Biochemist: The target is a bacterial DUF7822 domain-containing protein, with this sequence: MANRTYLYTTPLDPQTDPPATGTRRLAGISEWSYAIPLVPRILVSVDPCTRQSIIWDDTPGLIAVTARCGPGIARLEKFLSRIDHPGIGTMAEDALRFLRAHTDPDDHFVLECGEIFAMDDEPFADQGSALVAGLADIDAEMEAALAGLAPTKPSFWRRLFTPSQESIEEPLRELGLGYWSDALYFELDGPR

The starting minibinder is: MTRSEKLRILNEYQDIMRDELGIRLIHVRDLSSGLTVTVEDDGEIIELHSLDEVRDFIRRKLA

Predicted complex (target, then binder):
């Protein structure tokens, strides 16, 4: 089983401290193996907050990142509009169509990072804090990603081979673009 | 069994269903009234009501 980052939406306000009783409703948006790519980090980059997991009752620490959906999607849309890459195809349009169909702008994203943090020896709380602190630099990361996607002069060796469609798309998939789950939906009773 | 233990087992079953069987796990309801797991197999919606039922379903499909 791969260690993954998971992105959900929820109508729950993670900044309010609900007790709570009642049913937690979460809708899955996507997941990514072995990493926390740029796309999900953009989505949670506007006024992010750390919090305990809202799914994994036995995982200690502040291992989830929450943010309102609307502002994050708007930032992603601006980023995607700047991508000039031969592999883009419909990936930008597909991402935005999926996110708009499966989110409410007033709901919150919840990015669950615990499986990724478990891959490293650093304490979970330190990894969570570093993740959120790094989101302050998201503009610089977006610029670096756009520069890394810019065309380079082809080497002699590249001209000898026709790249596959999967090969062309890989840099975009590494950013976290190109896979959107129709998403595992959870209904869980009780508070954490 | 804790909720986290149930959901981790269901994640393993989801990997098998998705990767080996082409079956989509679409809903997990884990309430005090019980567990319901909903899958889609070739357009058919199937409800399973325990981890054992999910395991048995997978075994039948792999046979």
């Amino acid at each position: 089983m791969a260690n993954r980052t998971y992105l959900y939406t929820t109508p729950l306000d993670p900044q309010t401290d609900p007790p709570a009783t009642g049913t937690r409703r979460l809708a899955g948006i996507s997941e990514w193996s072995y990493a926390i790519p740029l796309v999900p980090r953009i989505l949670v980059s506007v006024d992010p907050c750390t919090r305990q997991s809202i799914i994994w009752d036995d995982t200690p620490g502040l291992i989830a990142v929450t943010a309102r959906c609307g502002p994050g999607i708007a930032r992603l849309e601006k980023f995607l509009s700047r991508i000039d890459h031969p592999g883009i195809g419909t990936m930008a349009e597909d991402a935005l169509r999926f996110l708009r169909a499966h989110t409410d702008p007033d709901d919150h994203f919840v990015l669950e990072c615990g499986e990724i943090f478990a891959m490293d020896d650093e304490p979970f709380a330190d990894q969570g804090s570093a993740l959120v602190a790094g989101l302050a630099d998201i503009d610089a990361e977006m610029e670096a990603a756009l520069a890394g996607l810019a065309p380079t002069k082809p080497s002699f060796w590249r001209r000898l081979f026709t790249p596959s469609q999967e090969s062309i798309e890989e840099p975009l998939r590494e950013l976290g673009l190109g896979y959107w789950s129709d998403a595992l939906y959870f209904e869980l009773d009780g508070p954490r | 069994m804790t909720r986290s233990e149930k959901l981790r087992i269901l994640n393993e079953y989801q990997d098998i269903m998705r990767d080996e069987l082409g079956i989509r796990l679409i809903h997990v309801r884990d309430l005090s009234s019980g567990l319901t797991v909903t899958v889609e197999d070739d357009g058919e919606i199937i409800e399973l009501h325990s981890l054992d039922e999910v395991r048995d379903f997978i075994r039948r499909k792999l046979a």

Structural biologist: Every structure and outcome here is computed, so each verdict reflects a predicted interface and not an experiment.

Biochemist: The first mutant is S4K/R8V/I26Y, changing the binder's first helix and first strand. What do the original residues touch?

Structural biologist: The starting design has no reliable placement on the target, so I can't assign them partners. The mutant ranks lower and is also unplaced, which leaves no contacts to explain the loss.

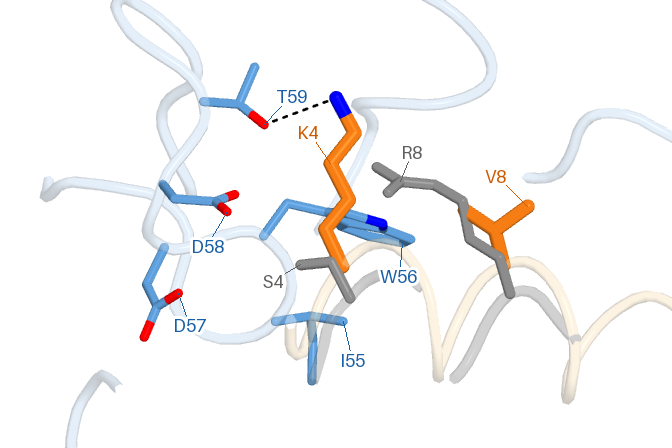
S4K/R8V near target I55, W56, D57, D58 and T59, with old side chains in gray, new ones in orange and target residues in blue. The close-ups each come from a single predicted structure, whose polar contacts are dashed; the text follows the consensus of the predictions, so the two can differ.

Biochemist: What about L31→T, in a binder loop?

Structural biologist: L31 has no known partner either. The smaller, more polar threonine is predicted to be harmless but no help, and the pose stays uncertain. We keep the starting design as the parent sequence.

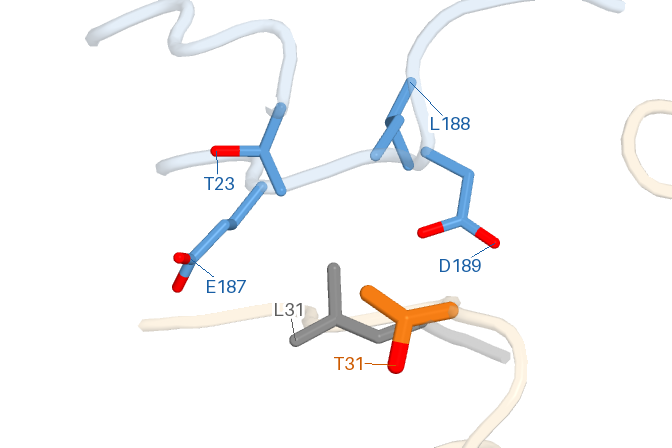
L31→T with target T23, E187, L188 and D189.

Biochemist: And V28→P, in the first strand?

Structural biologist: I can't place V28 against the target. This mutant scores below the parent sequence and remains undocked. Proline lacks the amide hydrogen used in strand pairing, which may be the reason.

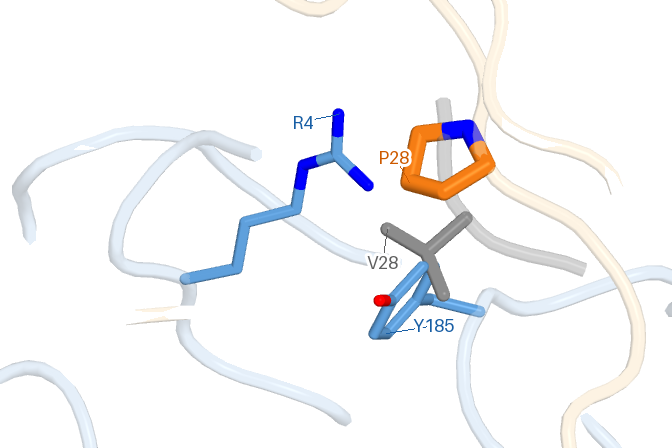
V28→P with target R4 and Y185, the old binder laid onto the new pose.

Biochemist: R8P/R24K/I26L alters the helix, a loop and the strand together. How does it fare?

Structural biologist: None of the old residues has a dependable contact, and the ranking is essentially unchanged. Proline usually disrupts a helix, but with neither design convincingly docked, this says little about what position 8 tolerates.

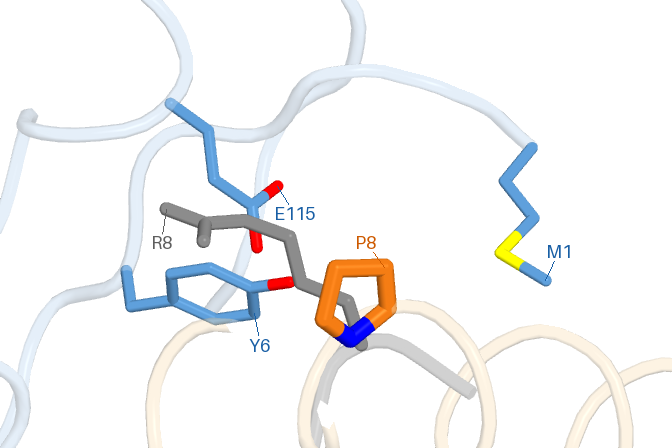
R8→P with target M1, Y6 and E115, the old binder laid onto the new pose.

Biochemist: Next is N11L/D19E/L31I, with two helix substitutions and one in the loop.

Structural biologist: Again, the old residues have no established partners. The result is a large predicted gain, and the binder now takes a definite pose. Its L11 packs against target Y6 and W56, E19 forms a salt bridge with target R4, and I31 rests against target D189. Leucine probably suits that aromatic patch better than polar asparagine, and glutamate reaches farther than aspartate, but I can't divide the credit. All three carry forward as the new parent sequence.

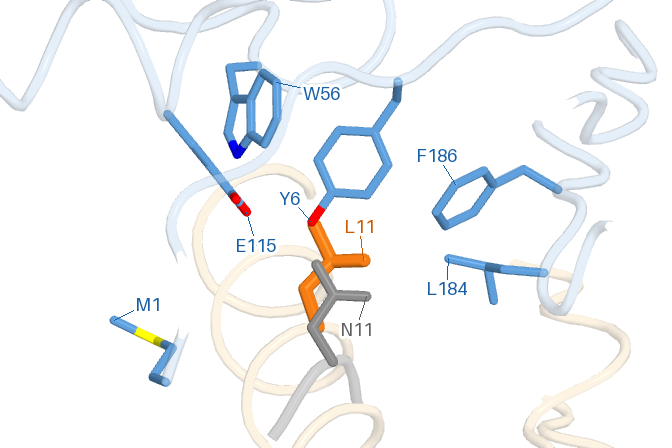
N11→L with target M1, Y6, W56, E115, L184 and F186.

Biochemist: From there, what does L11V/D30E/S32I do?

Structural biologist: Binder L11 sits on Y6 and W56. In the strand, D30 makes backbone hydrogen bonds with the backbone of target E187 and D189, and the backbone of loop residue S32 also bonds to D189. The predicted loss is large, and the pose becomes unreliable. Valine is shorter and less comfortable in a helix than leucine, but the other two substitutions could equally be responsible.

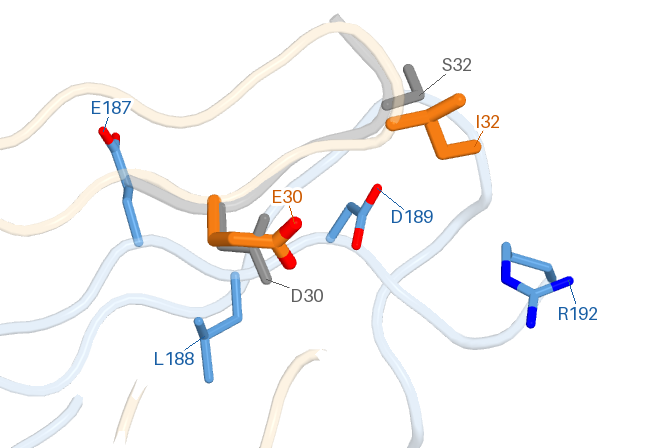
D30E/S32I with target E187, L188, D189 and R192.

Biochemist: What happens with T2K/L11Y/R24N?

Structural biologist: In the parent sequence, T2 hydrogen-bonds to target D58, L11 covers the aromatic patch, and R24 only grazes target D182 and A183. The mutant ranks lower. Y11 keeps Y6 and W56, reaches target F186 and hydrogen-bonds to target Y8. However, K2 merely lies against D58, N24 has no lasting partner, and binder S4 loses its hydrogen bonds to target D57 and D58. Binder R3 and D30 pick up target D57 and R192, respectively. Loosening near the start of the helix may outweigh those additions.

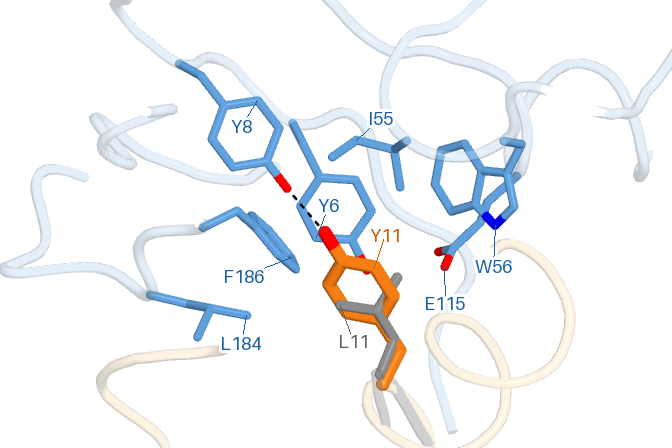
L11→Y with target Y6, Y8, I55, W56, E115, L184 and F186.

Biochemist: And D30→V alone?

Structural biologist: D30 pairs through its backbone with E187 and D189. Valine is predicted to be very harmful. The pairing survives and V30 adds packing on target L188, while binder R3 gains bonds to target I54 and D57, and L11 slips off Y6. That could reflect a shifted helix, but the local contacts don't explain so large a drop.

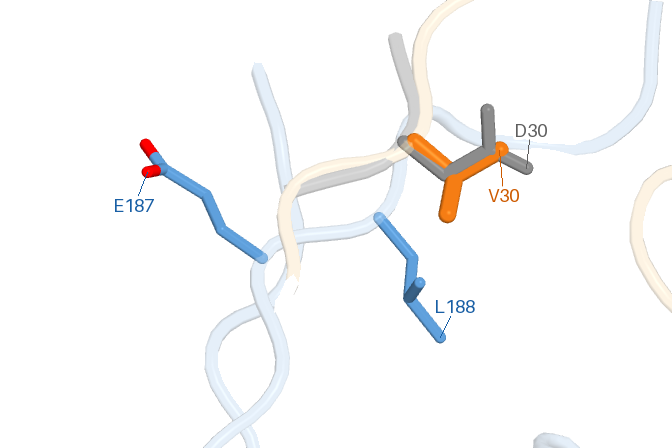
D30→V with target E187 and L188.

Biochemist: How does D30→I compare with the parent sequence?

Structural biologist: It replaces the same strand-pairing aspartate and scores far below. I30 also keeps the pairing and touches L188. Binder R3 again engages I54 and D57, now giving up its salt bridge to D189, and S4 loses its bond to the D58 backbone. Both branched hydrophobic residues ought to suit a strand, so I infer that aspartate does something else, perhaps helping to position the helix.

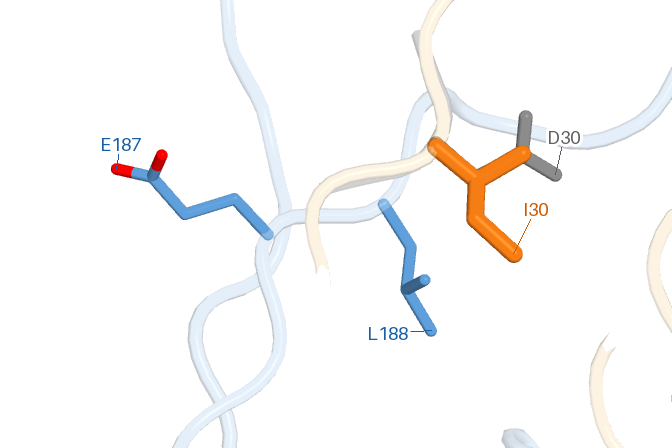
D30→I with target E187 and L188.

Biochemist: Back in the helix, what about D15→S?

Structural biologist: Binder D15 lies against target M1 and forms a salt bridge with target R4. Serine gives a predicted loss. It still hydrogen-bonds to R4, but the charge pairing and the M1 contact are gone. A short, neutral hydroxyl is probably a poorer partner for arginine than a carboxylate.

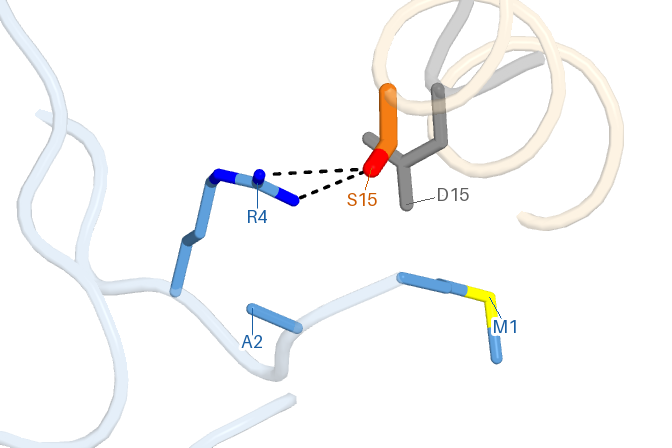
D15→S with target M1, A2 and R4.

Biochemist: And R18→L, about a turn farther along?

Structural biologist: Binder R18 forms a salt bridge with target E31, though it also sits near the positive charge of target R4. The mutant ranks much lower. L18 finds no stable partner, and binder S4 loses hydrogen bonds to D57 and D58. The E31 bridge seems to be worth more than relief from any repulsion.

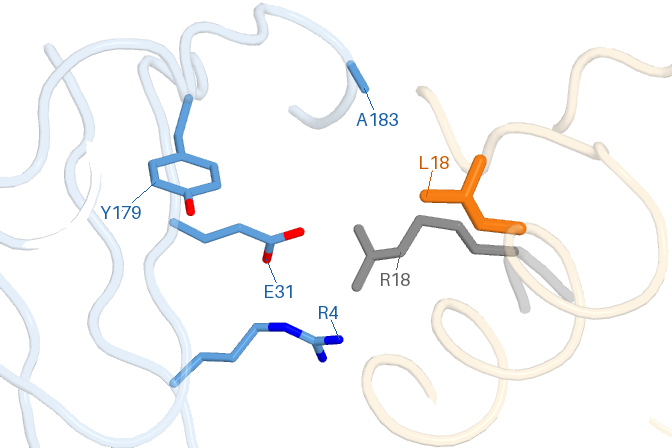
R18→L with target R4, E31, Y179 and A183.

Biochemist: R8A/E12I/E19L replaces three charged helix residues with nonpolar ones. What are they doing beforehand?

Structural biologist: Binder R8 lies on W56, bridges to D58 and hydrogen-bonds to target T59. E12 touches M1, and E19 pairs with target R4. Together, the substitutions bring a large predicted loss. A8 scarcely reaches W56, I12 still touches M1, L19 loses steady contact, and S4 lets go of D57. The missing salt bridges are a likely cause, though I can't separate their effects.

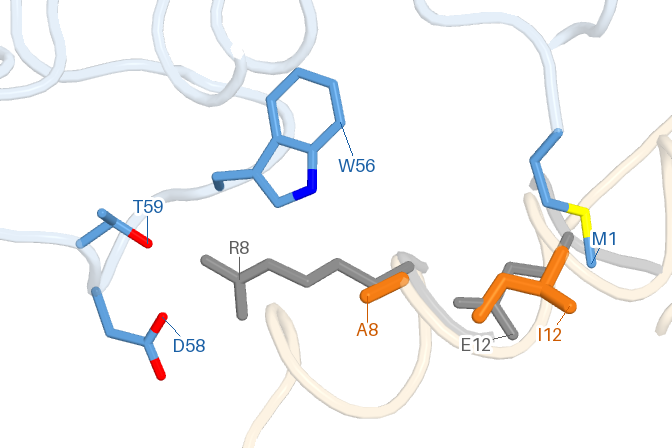
R8A/E12I with target M1, W56, D58 and T59.

Biochemist: What comes of L7M/R8Y/L11W, all in the same helix?

Structural biologist: Binder L7 packs against target I55 and F186, R8 engages W56, D58 and T59, and L11 meets Y6 and W56. This mutant scores far below the parent sequence. W11 spreads across Y6, W56, L184 and F186 and hydrogen-bonds to Y6 and E115 of the target. Yet M7 trades F186 for W56, and the new tyrosine at 8 keeps only W56. Binder R3 gains a bridge to D57 while S4 loses its bond there. The added bulk may displace the helix, or the loss of arginine may dominate.

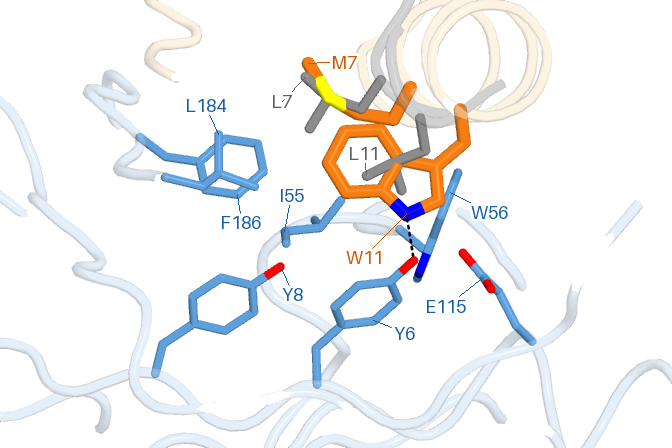
L7M/L11W with target Y6, Y8, I55, W56, E115, L184 and F186.

Biochemist: How about R3V/E19I/H27R?

Structural biologist: Binder R3 rests on L188 and holds D189 through a salt bridge and a bond to its backbone. E19 pairs with target R4, while H27, in the strand, lies against target Y185 and E187 and hydrogen-bonds to the latter. The combination is predicted to be very harmful, and no trustworthy pose remains. Removing charge pairs at both ends of the helix could unseat it, although H27→R may contribute too.

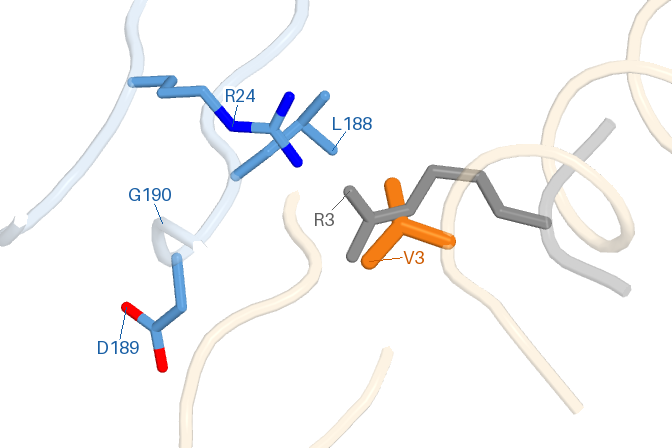
R3→V with target R24, L188, D189 and G190.

Biochemist: And L25→K, in the first strand?

Structural biologist: Binder L25 packs against target L184. The mutant ranks higher. K25 forms a salt bridge with target D182, binder I26 gains backbone pairing with A183, and L11 reaches F186, although R8 loses its bond to T59. Lysine probably suits this acidic neighbor and helps secure the end of the paired strand. The substitution carries forward.

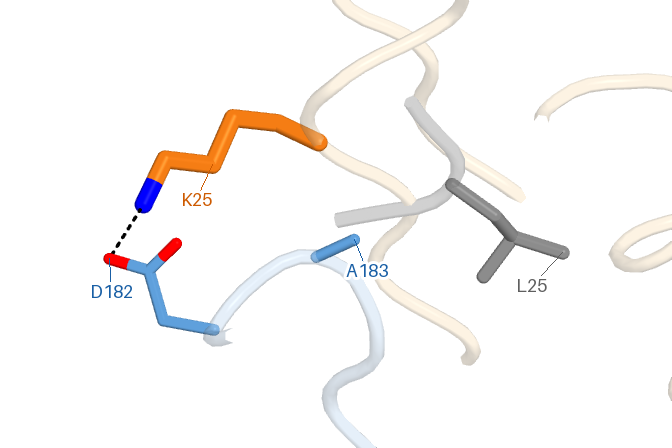
L25→K with target D182 and A183, the old binder laid onto the new pose.

Biochemist: Which design is best overall?

Structural biologist: The one carrying N11L/D19E/L25K/L31I. It ranks far higher than the start and has a confidently predicted interface. Its sequence is: MTRSEKLRILLEYQDIMREELGIRKIHVRDISSGLTVTVEDDGEIIELHSLDEVRDFIRRKLA

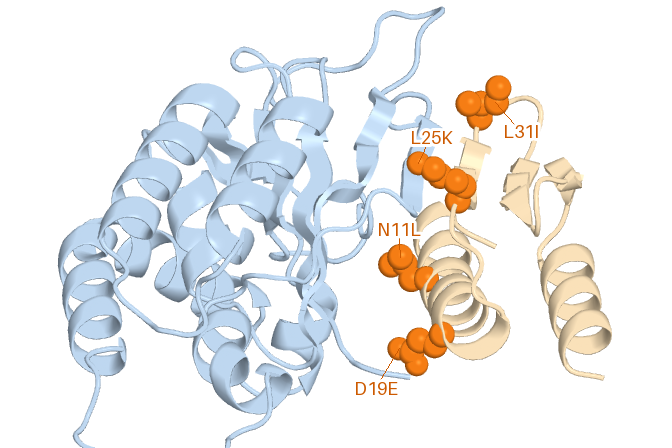
The whole final complex, with the target in pale blue, the binder in pale orange and side chains that differ from the start as orange spheres.

Biochemist: So what does this target want from a binder?

Structural biologist: The predictions favor a strand paired with the target's A183 to E187 stretch, and a helix lying alongside. Binder I26, V28 and D30 supply the backbone hydrogen bonds, H27 and R29 engage E187, and I31 and S32 meet D189. On the helix, leucines at 7 and 11 cover the hydrophobic surface formed by target Y6, I55, F186 and L188, while R8 lies on W56 and small polar residues at 2 and 4 bond to D58.

Around that core, the predictions favor complementary charges: acids at binder 15 and 19 for target R4, arginine at 3 for D189, arginine at 18 for E31, and lysine at 25 for D182. Single substitutions support the choices at 15, 18 and 25, whereas the evidence for 3, 7, 8, 11 and 19 comes from combined changes.

They disfavor swapping those charges for nonpolar residues, putting valine or isoleucine in place of D30, and placing proline at 28. Mutants with large aromatics at 11 also rank lower, though other substitutions accompany them, so extra contacts alone are no promise of better predicted binding.